# Antibody Fv mutations against a Paenibacillus dendrobii protein

The target is the alanyl-transfer RNA synthetases family profile domain-containing protein from Paenibacillus dendrobii.

Target sequence: MQNPNIDYGGRLERVATALNGDKDIYNTAFFLNPKKKLMELSGKQYTDVLKSFRIILDHVRAATFLINDGAEPANSDAGYITRRLLRRAIRAGKKIGIQGSFVGELSEVYIDEATAYEDLIGNKKKVIEIVNKEENLFYRTLQQGEFEIQNILRIRVKLQVQMPFVFTKHMGFPWS

Starting Fv, numbered sequentially along each chain: VH: EVQLQQSGPELVKPGASVKISCKASGYIFTLYDINWMKQSPEKSLEWIGEIDPYDGYVTDNQKFKAKATLTVDKSSSTAYMQLKSLTSEDSAVYYCARKPLDYWGQGTSVTVSS VL: DIVLTQSPASLAVSLGQRATISCRASESFDGSGGGTFQWYQQKPGQPPKVLIYAMTKLHSGVPARFSGSGSGTDFSLNIHPVEEDDIAMYFCQQQNDIRTTFGGGTKLEIK

A model of the two together, with the target as the first chain:
């Protein structure tokens, strides 16, 4: 029996098409509880941060199913796709102000609602552990970037603030 | 099928800037990071950084942060690297590659001469 | 950054013999971030070509006389038997969760 399809390449193309298309698939019942959870985690409304929410909702779902299929985050093969999806979702979450780890909580909502996927439900703990591990590893990179910005800001204060706004935006941190 | 086609050789004066292009084909451009490498005449290979074509996120080698600026144009499936304030030490062959570095461009020779 | 130190810088080997190229990492490579270790061949005027990926796996089309081994901080590329087509530069490469680094390279020549 074939697994229910996760279309890795087509998934990203459908997200891009939805951002430009006539219909918003993220208002369907399928995304209701994940979207609600993400609004709780971020303190934002879906309509105010559409692009970031859509990335997070799509990528966390895809990564959850990929990990259950054995594609754990890695630098090669299918695990590379999993890694990219999770790290994009984490960056989008930070951009909209989510503090700390959140991807495991969102994965849990997807798993709890995947009642037709008994193997995924049975793997819940393992999938969430793998997601949380990847998020923790990626935060080391984000913290190093924040440390570099803090050092620049300290120098700027001593030199009466000459650092351009473009520099902080280039580092990829949110404005808040 | 996967192909990364880089722009041609550059001969430039010290202090100038150069912008190298890397056009991707044969795959979905936004699914894979584009990496840039420098290979000096002494054959050493250095990683400059990578860019995610989906959102433009850049991860830099700190050594090259002030030297290189990475960008993408999704509509043309093309990655760019701009090198600025060129000196003779920047004379090298520059490569783009798709992560996990299994497909490389043909290389772009940059020669900085006085 | 993880520094990769290759040795030797140059190696001359008779046809049919074994060539061994070593690469030492400055930190243990434990795979916790899904990192990988790769070997490349580069001939003059060409981009690098993957030989070994994921530490020990042969890339498609690479002859079985190439093999990769190692763990922790010490890794090796073996070529046996060495053929004339193997005259090239060889280098190791690692990717951890953040950075990509390369070894300094090893030139293989035929005696």
């Amino acid at each position: 029996m074939q697994n229910p399809n996760i279309d890795y390449g087509g998934r990203l193309e459908r997200v891009a098409t939805a951002l430009n298309g006539d219909k918003d698939i993220y208002n369907t019942a399928f995304f209701l509880n994940p979207k609600k959870k993400l609004m709780e985690l971020s303190g934002k409304q879906y309509t105010d941060v559409l692009k970031s929410f859509r990335i997070i909702l799509d990528h966390v779902r895809a990564a959850t199913f990929l990990i259950n299929d054995g594609a754990e985050p890695a630098n090669s093969d299918a695990g590379y796709i999993t890694r990219r999806l999770l790290r994009r979702a984490i960056r989008a979450g930070k951009k909209i102000g989510i503090q700390g780890s959140f991807v495991g909580e969102l994965s849990e909502v997807y798993i709890d609602e995947a009642t037709a996927y008994e193997d995924l439900i049975g793997n819940k703990k393992k999938v969430i552990e793998i997601v949380n591990k990847e998020e923790n590893l990626f935060y080391r990179t984000l913290q190093q970037g924040e440390f570099e910005i803090q050092n620049i800001l300290r120098i700027r204060v001593k030199l009466q603030v000459q650092m351009p706004f473009v520099f902080t935006k280039h580092m990829g941190f949110p404005w808040s | 099928e996967v192909q990364l086609q880089q722009s041609g050789p550059e001969l430039v004066k010290p202090g100038a800037s150069v912008k190298i292009s890397c056009k991707a084909s044969g795959y979905i451009f936004t699914l894979y990071d584009i990496n840039w490498m420098k290979q000096s005449p002494e054959k050493s290979l250095e990683w400059i950084g990578e860019i995610d074509p989906y959102d433009g996120y850049v991860t830099d080698n700190q050594k090259f942060k002030a030297k290189a600026t990475l960008t993408v144009d999704k509509s043309s499936s093309t990655a760019y690297m701009q090198l600025k304030s060129l000196t003779s030490e920047d004379s090298a062959v520059y490569y783009c590659a798709r992560k996990p570095l299994d497909y490389w461009g043909q290389g772009t020779s940059v020669t900085v001469s006085s | 950054d993880i520094v990769l130190t290759q040795s030797p810088a140059s190696l001359a080997v008779s046809l049919g013999q074994r060539a061994t190229i070593s690469c030492r990492a400055s930190e243990s490579f434990d795979g916790s971030g899904g990192g990988t270790f790769q070997w490349y061949q580069q001939k003059p005027g060409q981009p690098p070509k993957v030989l070994i990926y994921a530490m020990t796996k042969l890339h498609s089309g690479v002859p079985a006389r190439f093999s990769g081994s190692g763990s922790g901080t010490d890794f090796s590329l073996n070529i046996h038997p060495v053929e004339e087509d193997d005259i090239a530069m060889y280098f190791c490469q690692q990717q951890n969760d953040i950075r990509t680094t390369f070894g300094g390279g090893t030139k293989l020549e035929i005696k």

All structures and outcomes described here are computed, and none has been measured.

## Trial 1: heavy-chain P100F + light-chain G35D

With heavy-chain P100F + light-chain G35D, the design ranks lower than the starting Fv, which remains the baseline. Heavy-chain P100 in CDR-H3 and light-chain G35 in CDR-L1 both lie at the fringe of the target's loop residue N75. The variant cannot be placed on the target with confidence, so its new contacts are unknown. A bulky ring and an added charge may crowd this area, and replacing proline or glycine can reshape a loop, but the two effects cannot be separated.

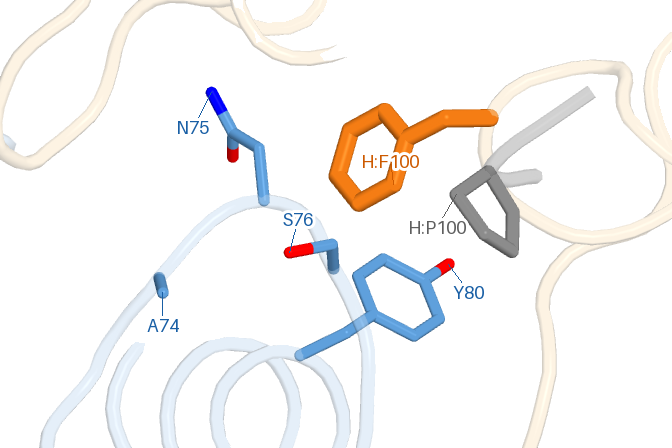
Heavy-chain P100F near target A74, N75, S76 and Y80, with the old side chain in gray, the new one in orange and target residues in blue. These views use one predicted model apiece and draw its polar contacts as dashes; a bond that most other predictions lack is treated as absent in the text.

## Trial 2: heavy-chain D55S + Y57G

Heavy-chain D55S + Y57G ranks lower and is dropped. In the baseline, both CDR-H2 residues engage the target's helical R91: D55 forms a salt bridge with it, and Y57 lies against it. Serine removes the complementary charge and glycine removes the aromatic surface, and the variant yields no reliable binding pose. R91 plausibly anchors this edge of the interface, although the trial does not show which of its partners matters more.

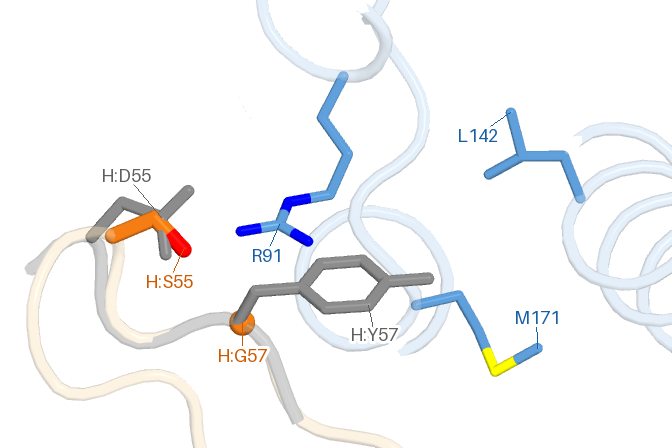
Heavy-chain D55S + Y57G laid onto the baseline pose, with target R91, L142 and M171.

## Trial 3: light-chain N96K

Light-chain N96K ranks higher and becomes the baseline. This CDR-L3 position only grazes target N75, whether it holds asparagine or lysine. The pose shifts, however, and the neighboring light-chain D97 gains a backbone hydrogen bond to target N75 and a hydrogen bond to target T141. Heavy-chain D33 also adds a hydrogen bond to target Y80. The benefit therefore seems to come from how the Fv is seated, since the lysine makes no substantial contact of its own.

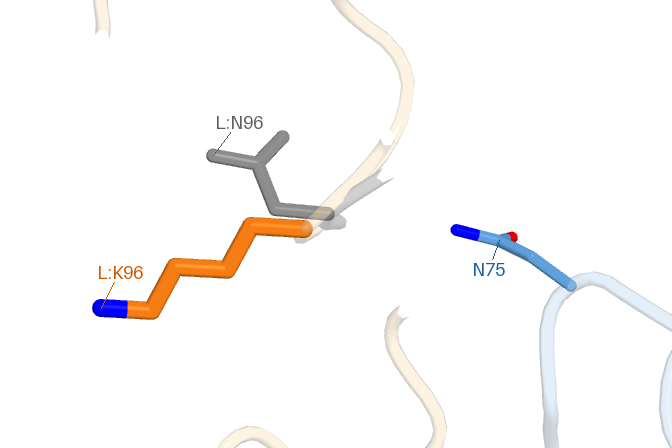
Light-chain N96K beside target N75.

## Trial 4: heavy-chain D33G + light-chain T36D

The pair heavy-chain D33G + light-chain T36D ranks higher, and both mutations carry forward. In CDR-H1, glycine gives up the aspartate's side-chain hydrogen bond to target Y80 but keeps the backbone one. In CDR-L1, T36 rests against target N75, whereas D36 hydrogen-bonds to it, a natural pairing of a carboxylate with an amide.

The pose moves again, bringing heavy-chain Y32 against target I81. Light-chain G33 loses a backbone hydrogen bond to target R83, while light-chain D97 loses its backbone bond to N75 and a salt bridge with target R87. The new fit apparently outweighs these losses, but neither mutation can be credited alone.

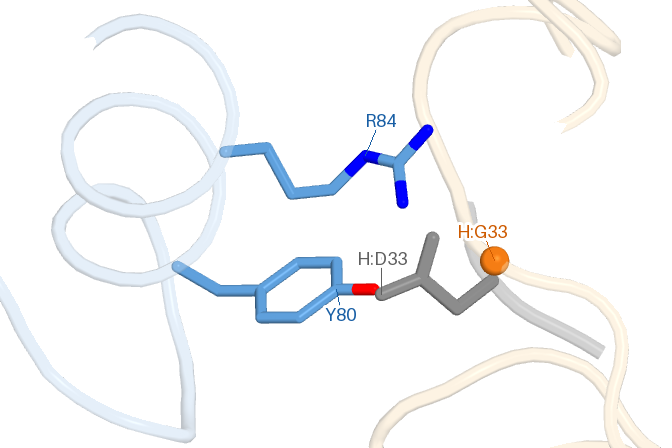
Heavy-chain D33G with target Y80 and R84.

## Trial 5: heavy-chain K99G

Heavy-chain K99G gives a design that ranks higher, and it takes over as the baseline. The CDR-H3 lysine lies against target Y80, which glycine hardly reaches. As the pose adjusts, heavy-chain P100 takes up contact with that ring, and the light-chain framework residue Y53 meets target D77 and hydrogen-bonds to it. Heavy-chain L31 loses its backbone hydrogen bond to target R84.

Removing the side chain may make room for neighboring residues to settle on the target. It also takes a positive charge away from a binder facing an arginine-rich helix.

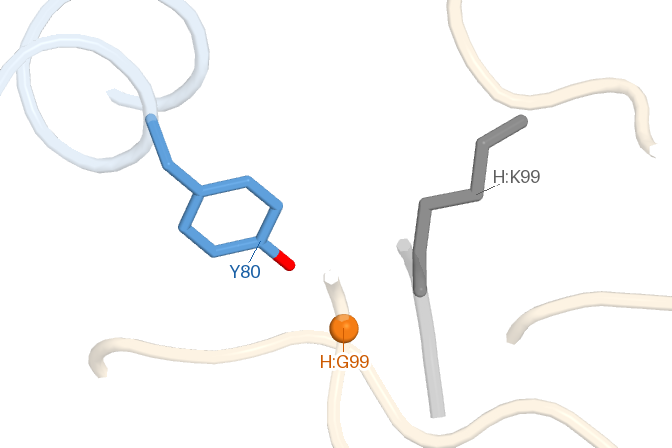
Heavy-chain K99G next to target Y80.

## Trial 6: light-chain S32D

Light-chain S32D ranks about level with the baseline and is not kept. The CDR-L1 serine only brushes target L137 and R140, and the aspartate finds no lasting partner, even with that arginine in the vicinity. Light-chain D97 gains some packing against target T141, with no evident benefit. An added charge probably does little unless the loop holds it near an opposite one.

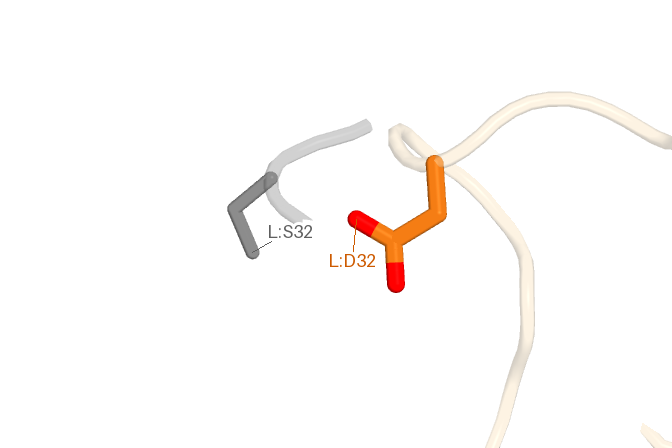
Light-chain S32D, with the old binder laid onto the new pose and no target residue close enough to draw.

## Trial 7: heavy-chain P53T

The design with heavy-chain P53T ranks higher and is the new baseline. Neither proline nor threonine at this CDR-H2 position keeps a contact with the target. The gains appear in CDR-H1, where heavy-chain I28 meets target A16 and heavy-chain L31 meets target V15. Heavy-chain D52 loses some packing against target R84 but retains the salt bridge.

Releasing the proline's backbone constraint may let the adjacent loops fit better against this hydrophobic helical patch. That is an inference, as the contacts at position 53 explain nothing directly.

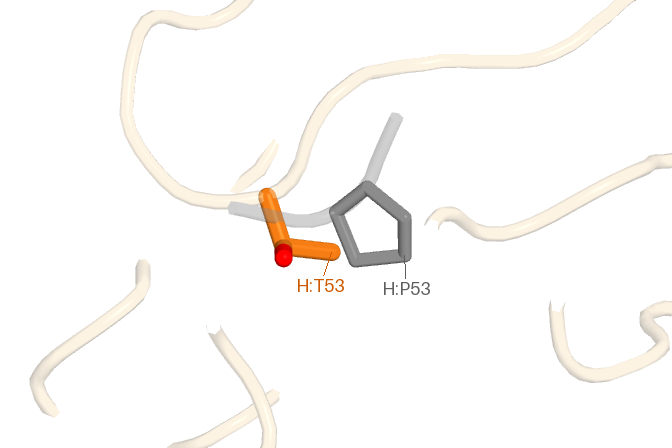
Heavy-chain P53T, with no target residue near enough to be shown.

## Trial 8: light-chain Q95N

Light-chain Q95N leaves the ranking essentially unchanged, so Q95 stays. The CDR-L3 glutamine hydrogen-bonds to target N75 through the backbone. The shorter asparagine keeps that bond and adds side-chain hydrogen bonding and packing with N75. Elsewhere, light-chain I98 gains contact with target T141, but light-chain D97 loses its salt bridge with target R87, which had re-formed in the baseline. These gains and losses may simply cancel.

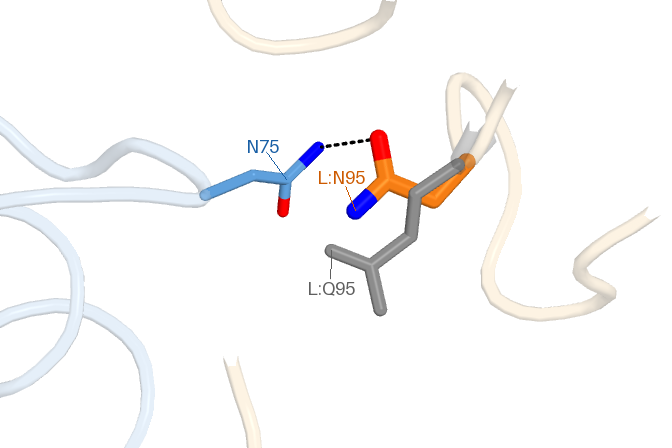
Light-chain Q95N beside target N75.

## Trial 9: heavy-chain D52A

Heavy-chain D52A ranks far lower and is discarded. The CDR-H2 aspartate forms salt bridges with target R84, R88 and R91, which line one face of a helix. Alanine has no charge and makes only glancing contact with R84 and R91.

The losses extend to CDR-H1: heavy-chain I28 leaves target A16, heavy-chain L31 leaves target L12, and heavy-chain T30 loses its backbone hydrogen bond to R88. A regained bond from the L31 backbone to R84 does not compensate. The carboxylate likely both offsets the clustered positive charge and holds the surrounding loops in register.

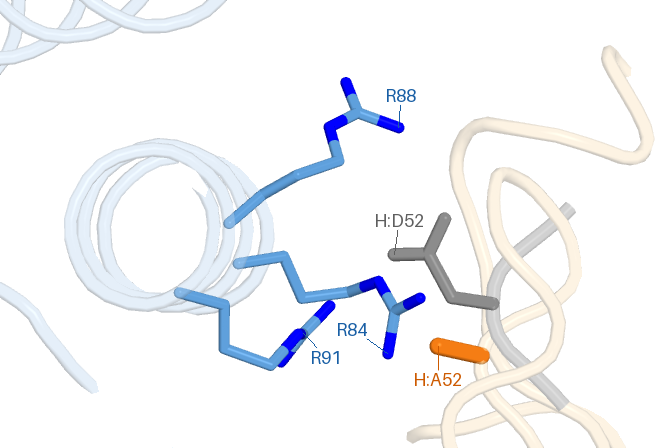
Heavy-chain D52A facing target R84, R88 and R91.

## Trial 10: heavy-chain D52S

With heavy-chain D52S, the design ranks far lower, and the baseline stands. Serine offers a hydrogen bond to target R84 in place of the aspartate's salt bridges. The pose shifts, and heavy-chain Y54 exchanges contact with target L19 for target H59. Heavy-chain I28 and L31 come away from target A16 and V15, respectively. A neutral hydroxyl can bond to an arginine, but it seems a poor substitute for a negative charge shared across the cluster.

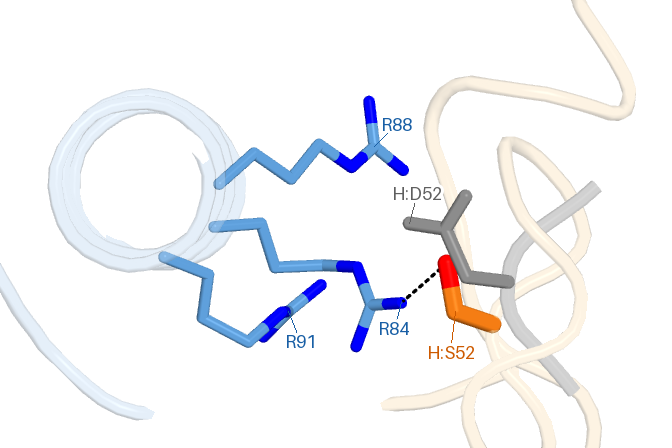
Heavy-chain D52S with target R84, R88 and R91.

## Trial 11: heavy-chain D52W + light-chain D97E

Heavy-chain D52W + light-chain D97E ranks far lower, and neither mutation is kept. Tryptophan lies against target R84, R88 and R91, but it cannot form the aspartate's salt bridges. In CDR-L3, D97 pairs with target R87 and hydrogen-bonds to target T141, while the longer glutamate only skims T141 and Q144. The pose shifts, and heavy-chain I28 and L31 again lose A16 and V15 on the target.

Losing the charge at heavy-chain position 52 could account for the drop, as the alanine and serine variants suggest. The separate cost of D97E is unknown.

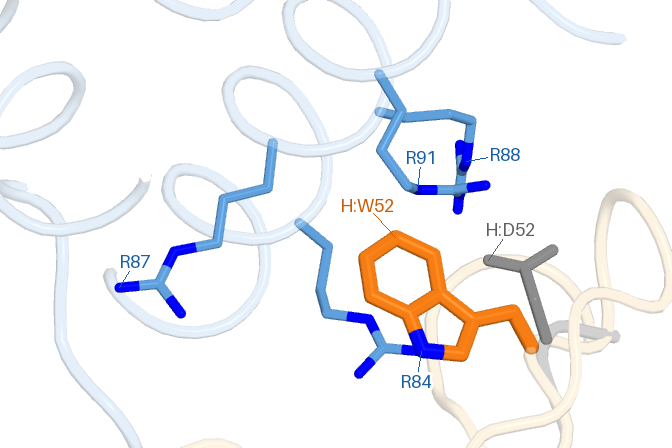
Heavy-chain D52W, with the old binder laid onto the new pose and target R84, R87, R88 and R91 drawn.

## Trial 12: heavy-chain I28L + G99V

The combination heavy-chain I28L + G99V ranks far lower and is set aside. I28 in CDR-H1 rests against target E13 and A16, whereas leucine, the same size but differently branched, holds no stable contact. Valine in CDR-H3 restores the contact with target Y80 that glycine had largely given up.

Heavy-chain T30, L31 and T53 gain hydrogen bonds to target R84, but heavy-chain E50 loses its salt bridge with that arginine and L31 loses target V15. Bulk at position 99 may hinder the fit, consistent with glycine outranking lysine there, though I28L could be equally responsible.

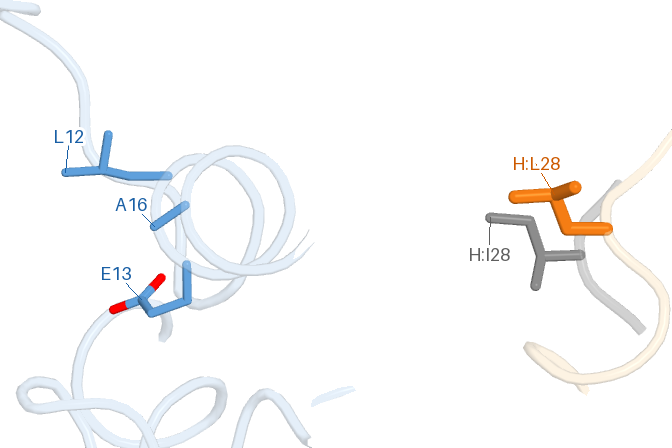
Heavy-chain I28L near target L12, E13 and A16.

## Trial 13: heavy-chain P100M

Heavy-chain P100M ranks about the same, and the baseline keeps its proline. Methionine preserves the CDR-H3 contact with target Y80 and extends to target S76, while light-chain Q95 loses its backbone hydrogen bond to target N75. The position seems to accept a longer, flexible nonpolar side chain without gaining from it.

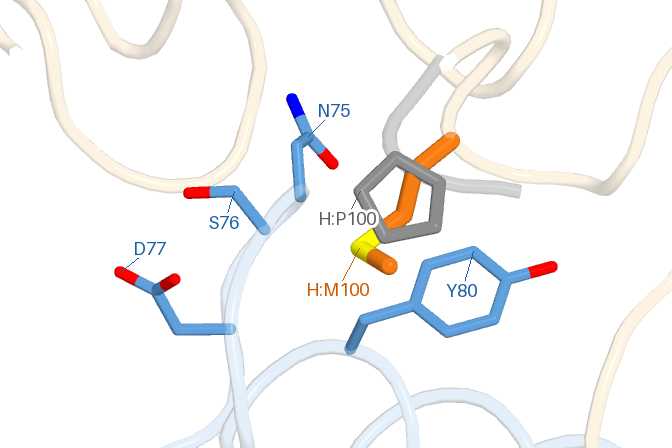
Heavy-chain P100M with target N75, S76, D77 and Y80.

## Trial 14: light-chain S32T

Light-chain S32T makes no appreciable difference to the ranking and is not carried forward. In this baseline the CDR-L1 serine has no persistent contact with the target, and threonine makes none either. Together with S32D, this suggests a position outside the working interface.

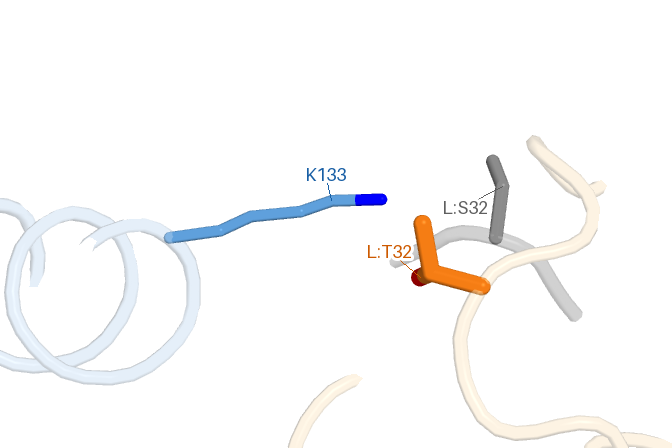
Light-chain S32T with target K133.

## The final design

The best design is the baseline established in trial 7, carrying heavy-chain D33G + P53T + K99G and light-chain T36D + N96K. It ranks far higher than the starting Fv, and its interface is predicted with confidence.

Final sequence: VH: EVQLQQSGPELVKPGASVKISCKASGYIFTLYGINWMKQSPEKSLEWIGEIDTYDGYVTDNQKFKAKATLTVDKSSSTAYMQLKSLTSEDSAVYYCARGPLDYWGQGTSVTVSS VL: DIVLTQSPASLAVSLGQRATISCRASESFDGSGGGDFQWYQQKPGQPPKVLIYAMTKLHSGVPARFSGSGSGTDFSLNIHPVEEDDIAMYFCQQQKDIRTTFGGGTKLEIK

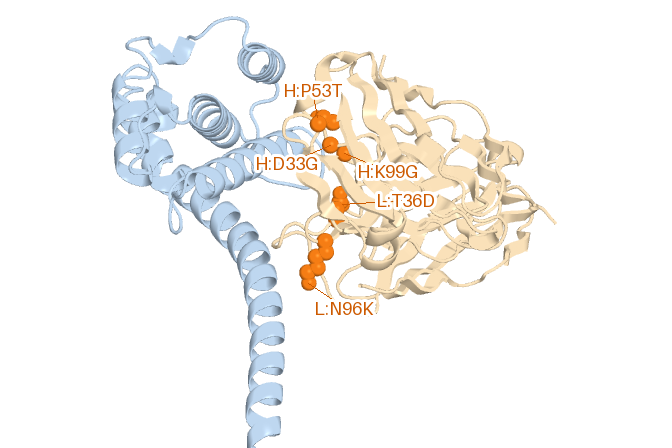
The whole final complex, with the target in pale blue, the binder in pale orange and side chains that differ from the start as orange spheres.

## What this target wants from a binder

Above all, the predictions favor negative charge facing the target's R84, R88 and R91. Heavy-chain D52 is central, and every variant replacing it with alanine, serine or tryptophan ranks far lower. Heavy-chain E50 and D55 add salt bridges, while the rings of heavy-chain Y54 and Y57 lie against R88 and R91. Avoid stripping D55 and Y57 together.

Beside this charged core, the models favor nonpolar contact from heavy-chain I28 and L31 with the target helix bearing L12, V15 and A16. Threonine at heavy-chain position 53 appears to help that fit indirectly. Around target Y80, they favor packing from heavy-chain Y32 and P100, with glycine at heavy-chain position 99 and, less certainly, 33. Filling position 99 to reach Y80 is not rewarded.

The light chain supplies mostly polar partners: the G34 and Q95 backbones bond to target N75, Y53 and K57 engage target D77, and D97 reaches target R87 and T141. Light-chain D36 ends up resting against N75, and K96 is favored despite little direct contact. Substituting light-chain S32 or adding contacts at the interface margins brings no predicted gain in these trials, so the predictions favor preserving the arginine pairings and giving the neighboring loops room to settle.